# Substitutions in a minibinder against a bacterial peptidase M15C domain-containing protein

The target was a bacterial peptidase M15C domain-containing protein.

Target sequence: MRLGRKQEIFSRCLAQLLVFAHSRGYEVRVGEVERSRAEAKRKGFANSNHTRRLAADLHLFRGGKYLSATRDHRELGEFWEGLSGEWDGEAVECCWGGRFSDGNHYSVGHRGVK

Starting minibinder: SRKKKERQLKELRKIRREVKKDPNSPKSREELKALAGSPELKQFFPSVILDFGAKGSTEEKDAFFKLFKAFNAFRRQN

Here is the predicted structure of the unmutated complex.
């Protein structure tokens, strides 16, 4: 699958996630999406999916309070993972960072990178 | 189409009813496997959860989200 098509699929999935989050009583501020390769390298993960616009960090709020714990994201993370499936006849994996100690991270898998 | 959506929703309700009885029963596992093998139902399923204002109670939408979580857990194990 072409990288550009994965980016379009990521965007379509993100739209659904945001609608879901609002329907469950959350407010969301969208954090970092694209990260330069230089910045990714400085942060210790040069091959981050943020460098390919296949990931976003979401900042989650409810009742005006910032929700920073990984468990606070679980409901959204489980919804995100459930959007995994077949697109254009090819498998697409929606990866929630709560499975690897990065609870605000939502991505589409690319060549083994989450 | 409207008829296709009605059929898909009927199919999801059937699966939900069975899985709600016992998510680990052989029959529920067969239904979850059938759902995993249906790209059309998988693609449709999130729209049922998201359609909170048009066609169902909060309880019904929560019940579908529970099925969605059970399905995702099934896929991770199989």
């Amino acid at each position: 699958m072409r990288l550009g098509r994965k980016q379009e699929i990521f965007s379509r999935c993100l739209a659904q996630l945001l609608v879901f989050a609002h329907s469950r009583g959350y407010e969301v501020r969208v954090g970092e999406v694209e990260r330069s390769r230089a910045e990714a390298k400085r942060k210790g993960f040069a091959n981050s999916n943020h460098t390919r616009r296949l990931a976003a960090d979401l900042h989650l709020f409810r009742g005006g309070k910032y929700l920073s714990a990984t468990r606070d994201h679980r409901e959204l993370g489980e919804f995100w993972e459930g959007l995994s499936g077949e697109w254009d006849g090819e498998a697409v994996e929606c990866c929630w960072g709560g499975r690897f100690s990065d609870g605000n991270h939502y991505s589409v898998g690319h060549r083994g990178v989450k | 189409s409207r008829k296709k959506k009605e059929r898909q929703l009927k199919e999801l309700r059937k699966i939900r009813r069975e899985v709600k009885k016992d998510p680990n029963s052989p029959k529920s596992r067969e239904e979850l496997k059938a759902l995993a093998g249906s790209p059309e139902l998988k693609q449709f399923f999130p729209s049922v959860i998201l359609d909170f204002g048009a066609k169902g109670s909060t309880e019904e939408k929560d019940a579908f989200f529970k099925l969605f979580k059970a399905f995702n857990a099934f896929r991770r194990q199989n």

All structures and binding outcomes here are computational predictions, and none was measured.

## Round 1: K42Q, Q43H and P46I

Three substitutions in binder helix 3, K42Q, Q43H and P46I, gave a better predicted binder. K42 and Q43 had made no steady contact, whereas Q42 hydrogen-bonded to the backbone of target G82 and S84, and H43 lay against target W87. I46 kept proline's contact with target L83 but not F79. The gains apparently outweighed losses in helix 4, including binder D62's salt bridge to target R24. This variant became the parent, the design on which further substitutions were made.

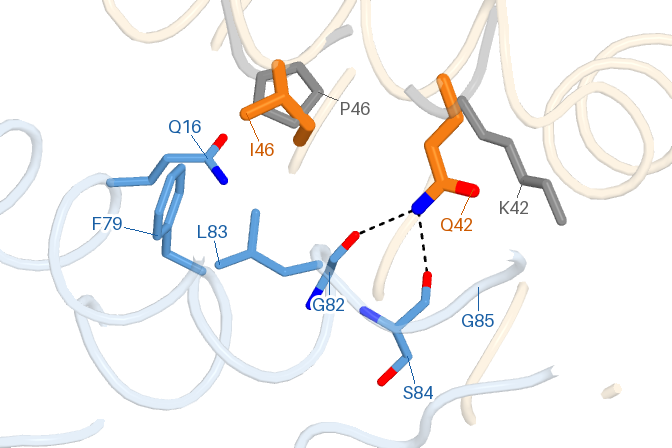
P46I and K42Q near target F79, G82, L83 and S84, with old side chains gray, new ones orange and target residues blue. Only one of the repeated predictions is pictured each time, with dashes for its possible hydrogen bonds; the text counts only contacts that most of the models share.

## Round 2: I46L and L50V

With I46L and L50V in helix 3, the modelled interface deteriorated, and no reliable complex emerged. In the parent, I46 touched target L83, while L50 sat among target Q16, V19, F20 and F79. Valine is shorter and less suited to a helix, so it may have underfilled that largely hydrophobic patch, although I46L could also have been responsible.

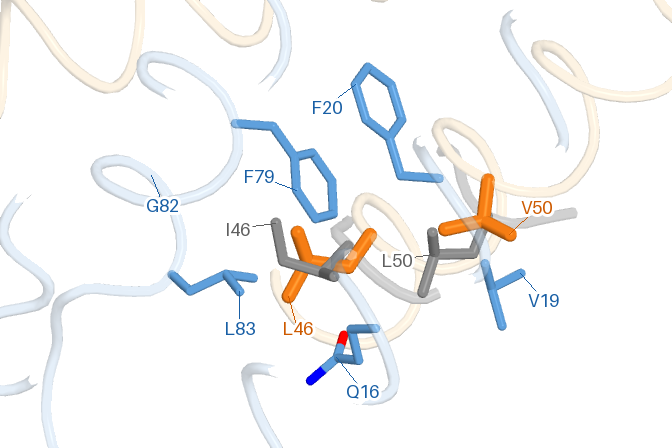
L50V and I46L with target Q16, V19, F20, F79 and L83.

## Round 3: P39N and R76Q

P39N in helix 3 and R76Q in helix 4 were together predicted to be neutral. P39 had rested against target E86, which N39 only grazed. Q76 removed a positive charge near target R99 but hardly reached target E81. Elsewhere, binder D62 regained its salt bridge and Q42 lost its hydrogen bonds, so the changes may have cancelled. The parent was kept.

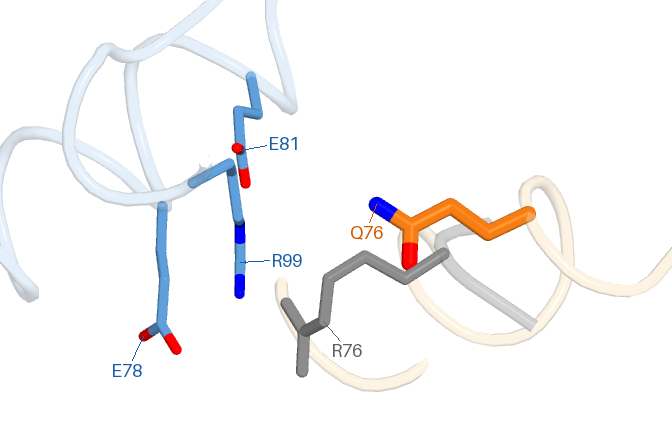
R76Q beside target E78, E81 and R99.

## Round 4: F52I, R75Q and R76G

Combining F52I, R75Q and R76G produced a much poorer predicted binder that could not be placed with confidence. F52, in helix 3, had touched target V19. In helix 4, R75 had lain against target S84 and hydrogen-bonded to its backbone, while R76 sat near target R99. Glutamine may have been too short to keep that bond, and glycine may have loosened the helix.

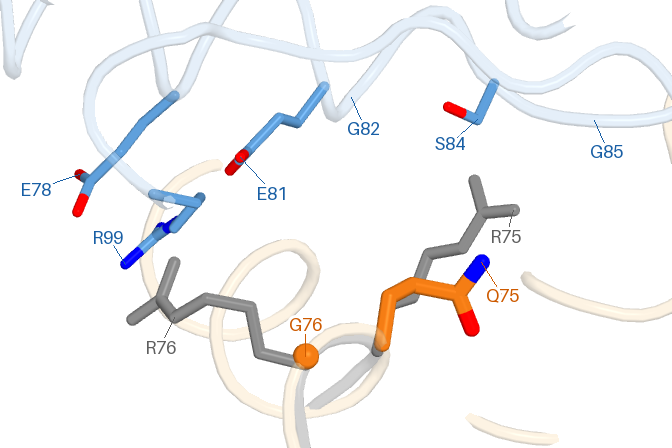
R75Q and R76G laid onto the parent's pose, near target E81, S84 and R99.

## Round 5: F68L and R75Q

The helix 4 pair F68L and R75Q was predicted to be strongly deleterious, leaving the binding mode uncertain. F68 had covered target F79 and G82, where glycine's lack of a side chain lets a large group approach the helix closely. R75 had engaged target S84. This second setback involving R75Q suggested that the arginine mattered, though it was never changed alone.

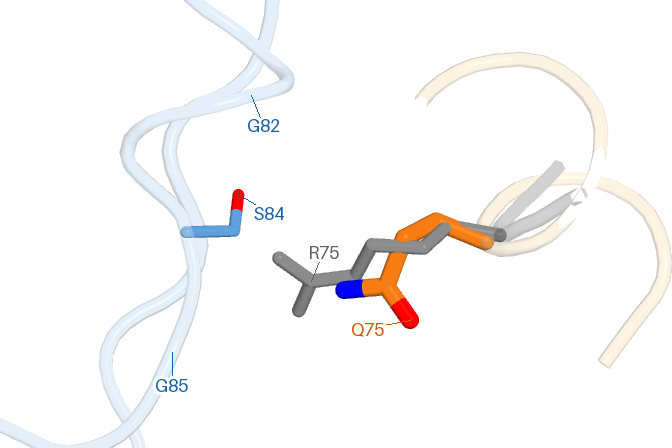
R75Q superimposed on the parent's pose beside target G82, S84 and G85.

## Round 6: H43W and I49W

The modelled interface deteriorated sharply with H43W and I49W in helix 3. H43 had contacted target W87 and I49 target F20, but the variant had no dependable placement. Although tryptophan generally suits aromatic neighbours, one or both of these sites may have lacked room for its double ring.

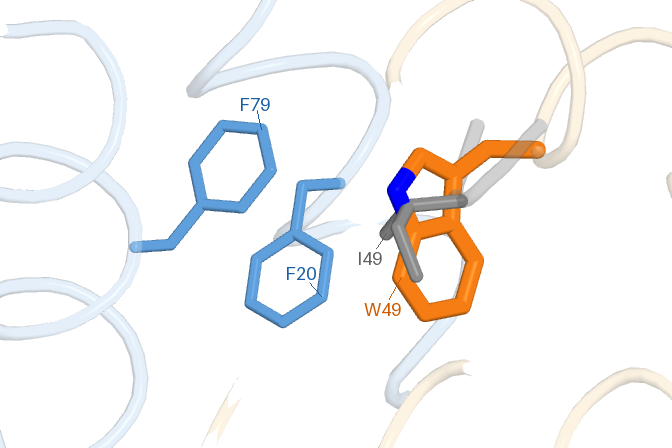
I49W overlaid on the parent's pose, with target F20 and F79.

## Round 7: F65V, F68Q and F71I

F65V, F68Q and F71I removed three rings from helix 4 and gave a far poorer predicted binder, with no trustworthy complex. F65 had leaned on target F20 and R24, and F68 on target F79 and G82, while F71 only brushed G82. Lost hydrophobic coverage at binder positions 65 and 68 was a plausible cause.

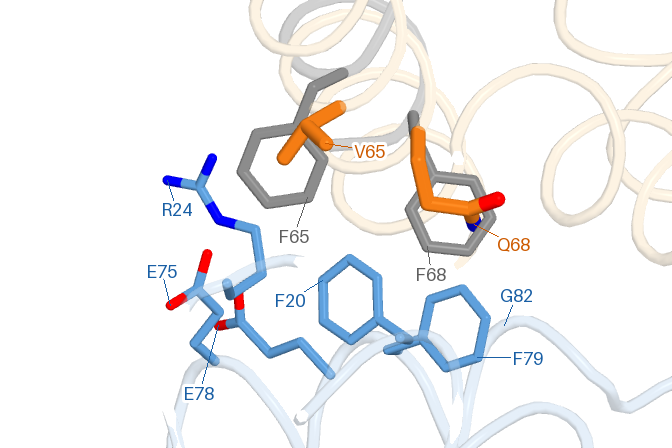
F68Q and F65V facing target F20, R24, F79 and G82.

## Round 8: K20E and P39K

The modelled interface improved with K20E in helix 1 and P39K in helix 3. Binder position 20 made no steady contact before or after. K39 replaced proline's packing against target E86 with a salt bridge, and binder D62 again paired with target R24, although Q42 and H43 lost their contacts. Charge pairing may have helped, but the two substitutions were not separated. Both entered the parent.

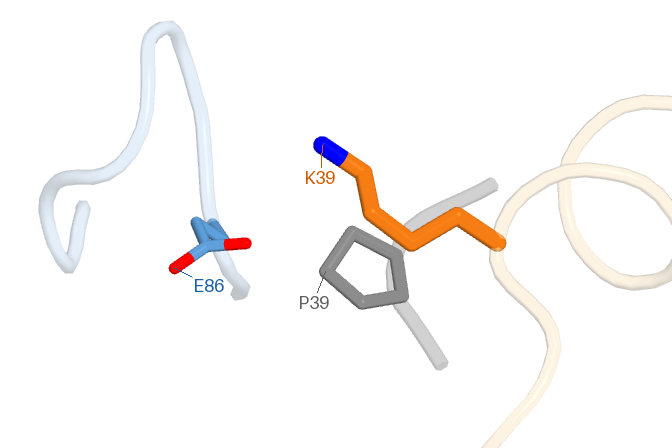
P39K next to target E86.

## Round 9: Q42R and F68M

Together, Q42R in helix 3 and F68M in helix 4 were predicted to be highly deleterious. Q42 had no steady contact in this parent, while F68 covered target F79 and G82. The variant could not be positioned reliably, so its contacts offered no explanation, and neither substitution could be singled out.

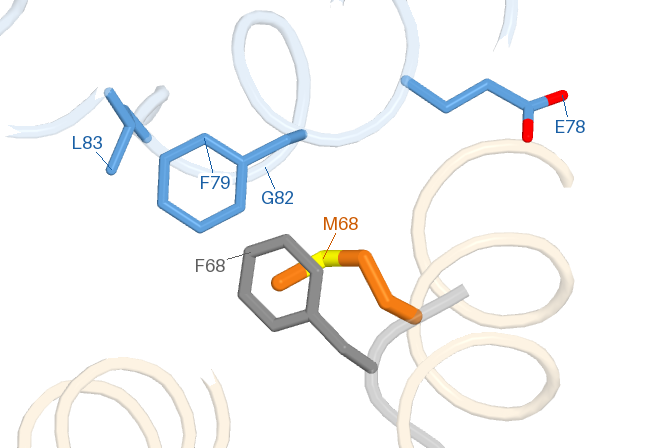
F68M with target E78, F79, G82 and L83.

## Round 10: R16A, G37N and K39P

R16A, G37N and the reversion K39P made a poorer predicted binder. Binder positions 16 and 37, in helices 1 and 2, had no steady contact in either form. P39 packed against target E86 in place of the salt bridge, and binder H43 and I46 regained contacts. However, binder D62 lost target R24, and F65 lost target E75 and F79, perhaps costing more than helix 3 gained.

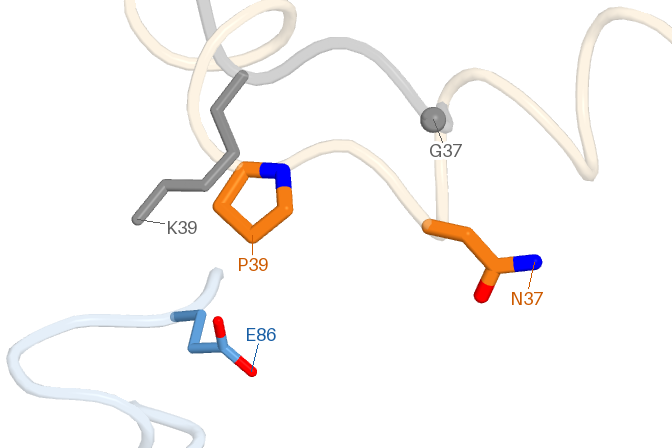
K39P and G37N, shown with target E86.

## Round 11: K39P and F68M

Pairing K39P with F68M was predicted to be beneficial, and both were carried forward. P39 again traded the salt bridge for packing against target E86, while M68 covered target F79 and G82 as phenylalanine had. Binder H43 touched target W87 and hydrogen-bonded to the E86 backbone, and binder I46 met target L83.

Unlike in round 10, binder D62 and F65 kept their contacts, although K69 lost a salt bridge and R75 a hydrogen bond. Flexible methionine may have let both helices settle against the target at once.

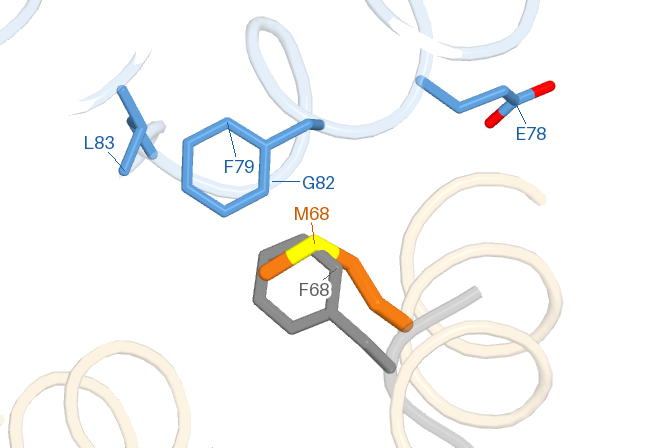
F68M opposite target F79 and G82, with E78 and L83 also drawn.

## Round 12: E11K and M68F

When E11K accompanied the reversion M68F, the modelled interface deteriorated. Binder position 11, in helix 1, made no steady contact either way. F68 still covered target F79 and G82, but binder F65 and N72 lost interactions with target E78, and N72 no longer packed against target E81. This supported a preference for methionine in this background, without excluding an effect of the charge reversal.

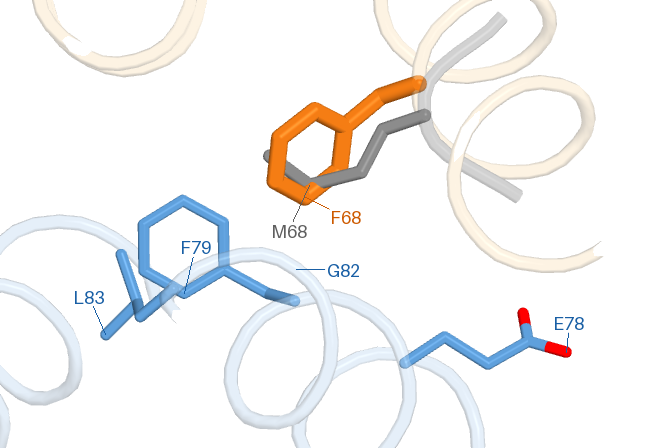
M68F among target E78, F79, G82 and L83.

## Round 13: F65L and R76K

A much poorer predicted binder resulted from F65L and R76K in helix 4. F65 had spanned target F20, E75, E78 and F79, of which L65 reached only F20. K76 lost arginine's salt bridge to target E81 yet remained near the like charge of target R99. Both substitutions preserved chemical class, suggesting that shape and reach also mattered.

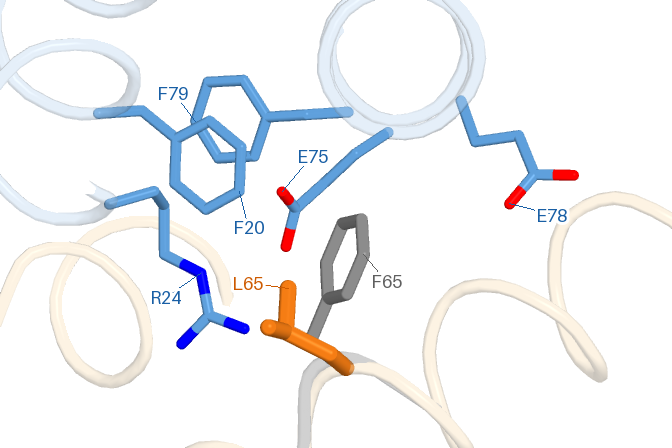
F65L with target F20, E75, E78 and F79.

## Round 14: I49V and N72D

I49V in helix 3 and N72D in helix 4 were predicted to be severely deleterious, and no convincing complex formed. I49 had contacted target F20 and F79. N72 had hydrogen-bonded to target E78 and the backbone of E78 and G82, and rested against E81. Aspartate cannot donate those bonds and would probably be repelled by the glutamates, while valine may have left a gap.

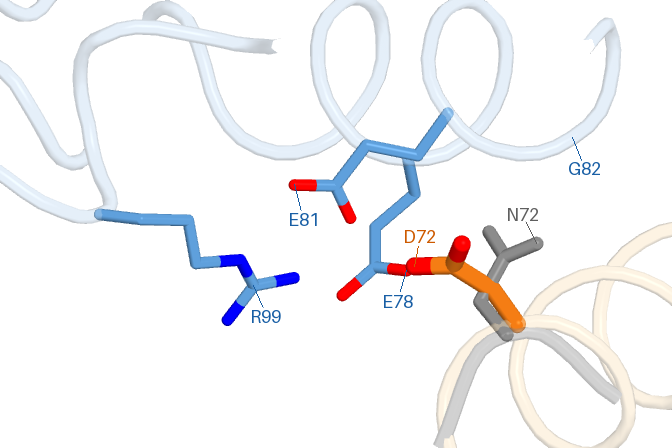
N72D placed on the parent's pose near target E78, E81, G82 and R99.

## Round 15: M68V and R76N

The modelled interface deteriorated greatly with M68V and R76N, leaving the binder's position unclear. M68 had reached target F79 and G82, and R76 had paired with target E81 while lying against R99. Both replacements were shorter and less favourable in a helix, so helix 4 may have lost reach, stability or both.

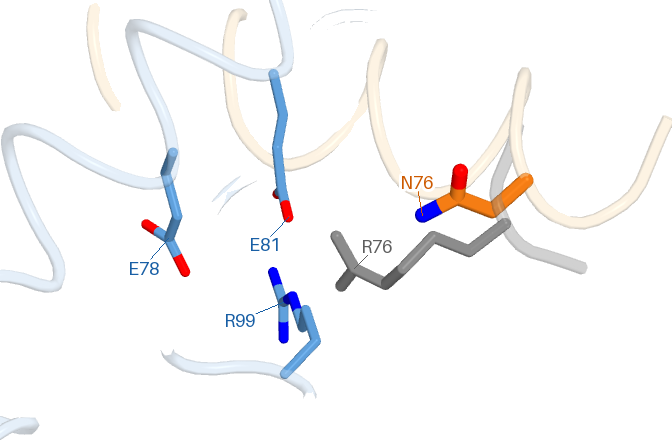
R76N alongside target E78, E81 and R99.

## Round 16: Q42R and K61T

Q42R and K61T yielded a far better predicted binder, which became the parent. Q42 had only skimmed target S84 and G85, whereas R42 lay against G85 and hydrogen-bonded to the backbone of target L83, S84 and E86. In helix 4, K61T exchanged a faint contact with target S23 for one with R24, and binder R76 gained a salt bridge to target E78.

Arginine's length and multiple donors suit exposed backbone carbonyls, though its contribution was not isolated from K61T. R42 and M68 had also occurred together in round 9, alongside K39 and K61, so their value apparently depended on the surrounding sequence.

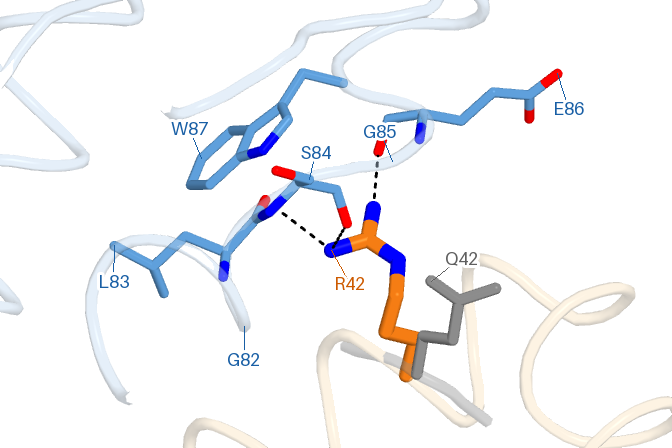
Q42R beside the target stretch from G82 to W87.

## Round 17: G53L and D62S

G53L in helix 3 with D62S in helix 4 was predicted to be strongly deleterious. G53 had scarcely met target S23, while L53 contacted target F20, S23 and R24. S62 gave up aspartate's salt bridge to R24, and binder R76 lost its bridge to target E78. The added packing may not have repaid those losses, or leucine may have crowded R24.

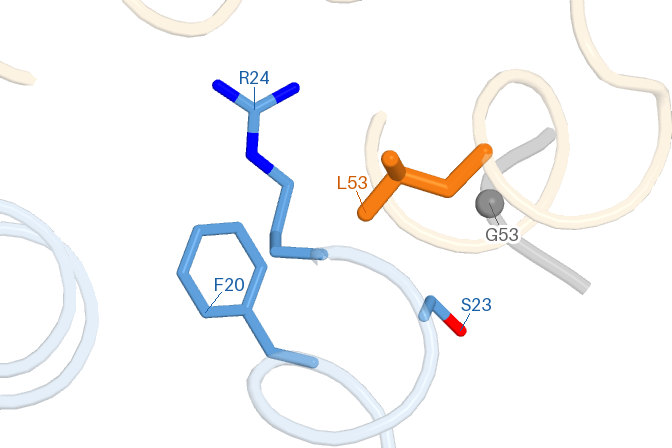
G53L facing target F20, S23 and R24.

## Round 18: G53I and F65Y

Predicted binding was about unchanged by G53I and F65Y, so the parent stayed. I53 reached target F20 and S23, and Y65 kept phenylalanine's contacts while adding a hydrogen bond to the backbone of target E75. Binder I49 shifted from target F20 to F79, and binder L50 lost both. The extra bulk seemed to redistribute packing with no net gain.

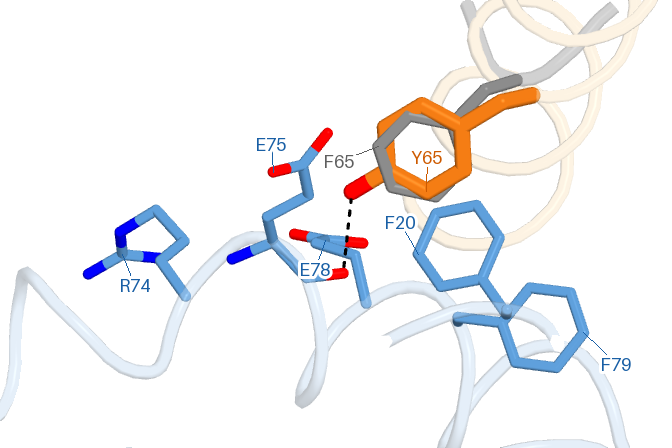
F65Y with target F20, R74, E75, E78 and F79.

## Round 19: K69M and N72I

The helix 4 substitutions K69M and N72I gave a far poorer predicted binder, without a credible placement. K69 had lain against target E78, and N72 had hydrogen-bonded to it. Nonpolar side chains probably suited this acidic surface badly, offering neither a complementary charge nor a hydrogen-bond donor.

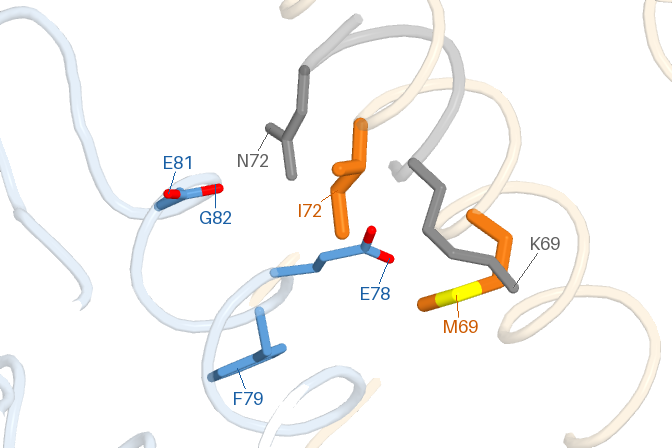
N72I and K69M near target E78, F79, E81 and G82.

## The resulting design

The best design came from round 16 and was a far better predicted binder than the start, with a confidently modelled interface. It carried K20E, K42R, Q43H, P46I, K61T and F68M.

Final sequence: SRKKKERQLKELRKIRREVEKDPNSPKSREELKALAGSPELRHFFISVILDFGAKGSTEETDAFFKLMKAFNAFRRQN

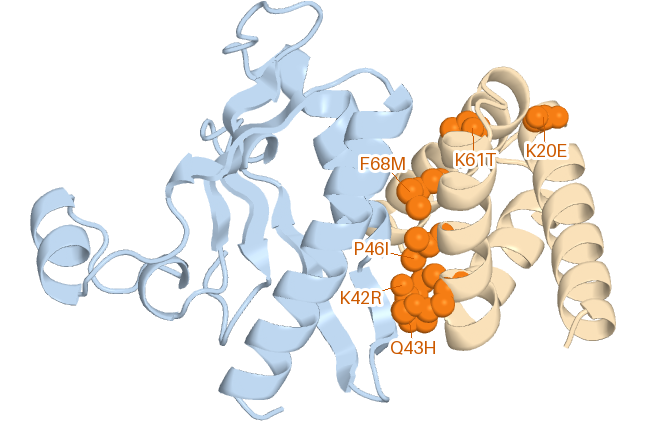
The whole final complex, with the target pale blue, the binder pale orange and side chains that differ from the start as orange spheres.

## What the predictions favoured

The predictions favoured a hydrophobic centre on binder helices 3 and 4, with I46, I49, L50, F65 and M68 covering target V19, F20, F79, G82 and L83. Position 65 appeared to need an aromatic ring, and position 68 a large nonpolar side chain, preferably methionine when paired with P39.

Around that centre, they favoured hydrogen-bond donors and complementary charges. Binder R42, H43 and R75 engaged the target backbone between E81 and E86, with H43 also against target W87. Binder K69, N72 and R76 met target E78 and E81, while binder D62 paired with target R24.

Because substitutions came in groups, the cautions are inferences. The predictions argued against shortening the central hydrophobic residues, putting tryptophans at binder positions 43 and 49, making position 72 acidic or nonpolar, and giving up D62 or R75. Added bulk at position 53 brought no predicted gain in either combination tried.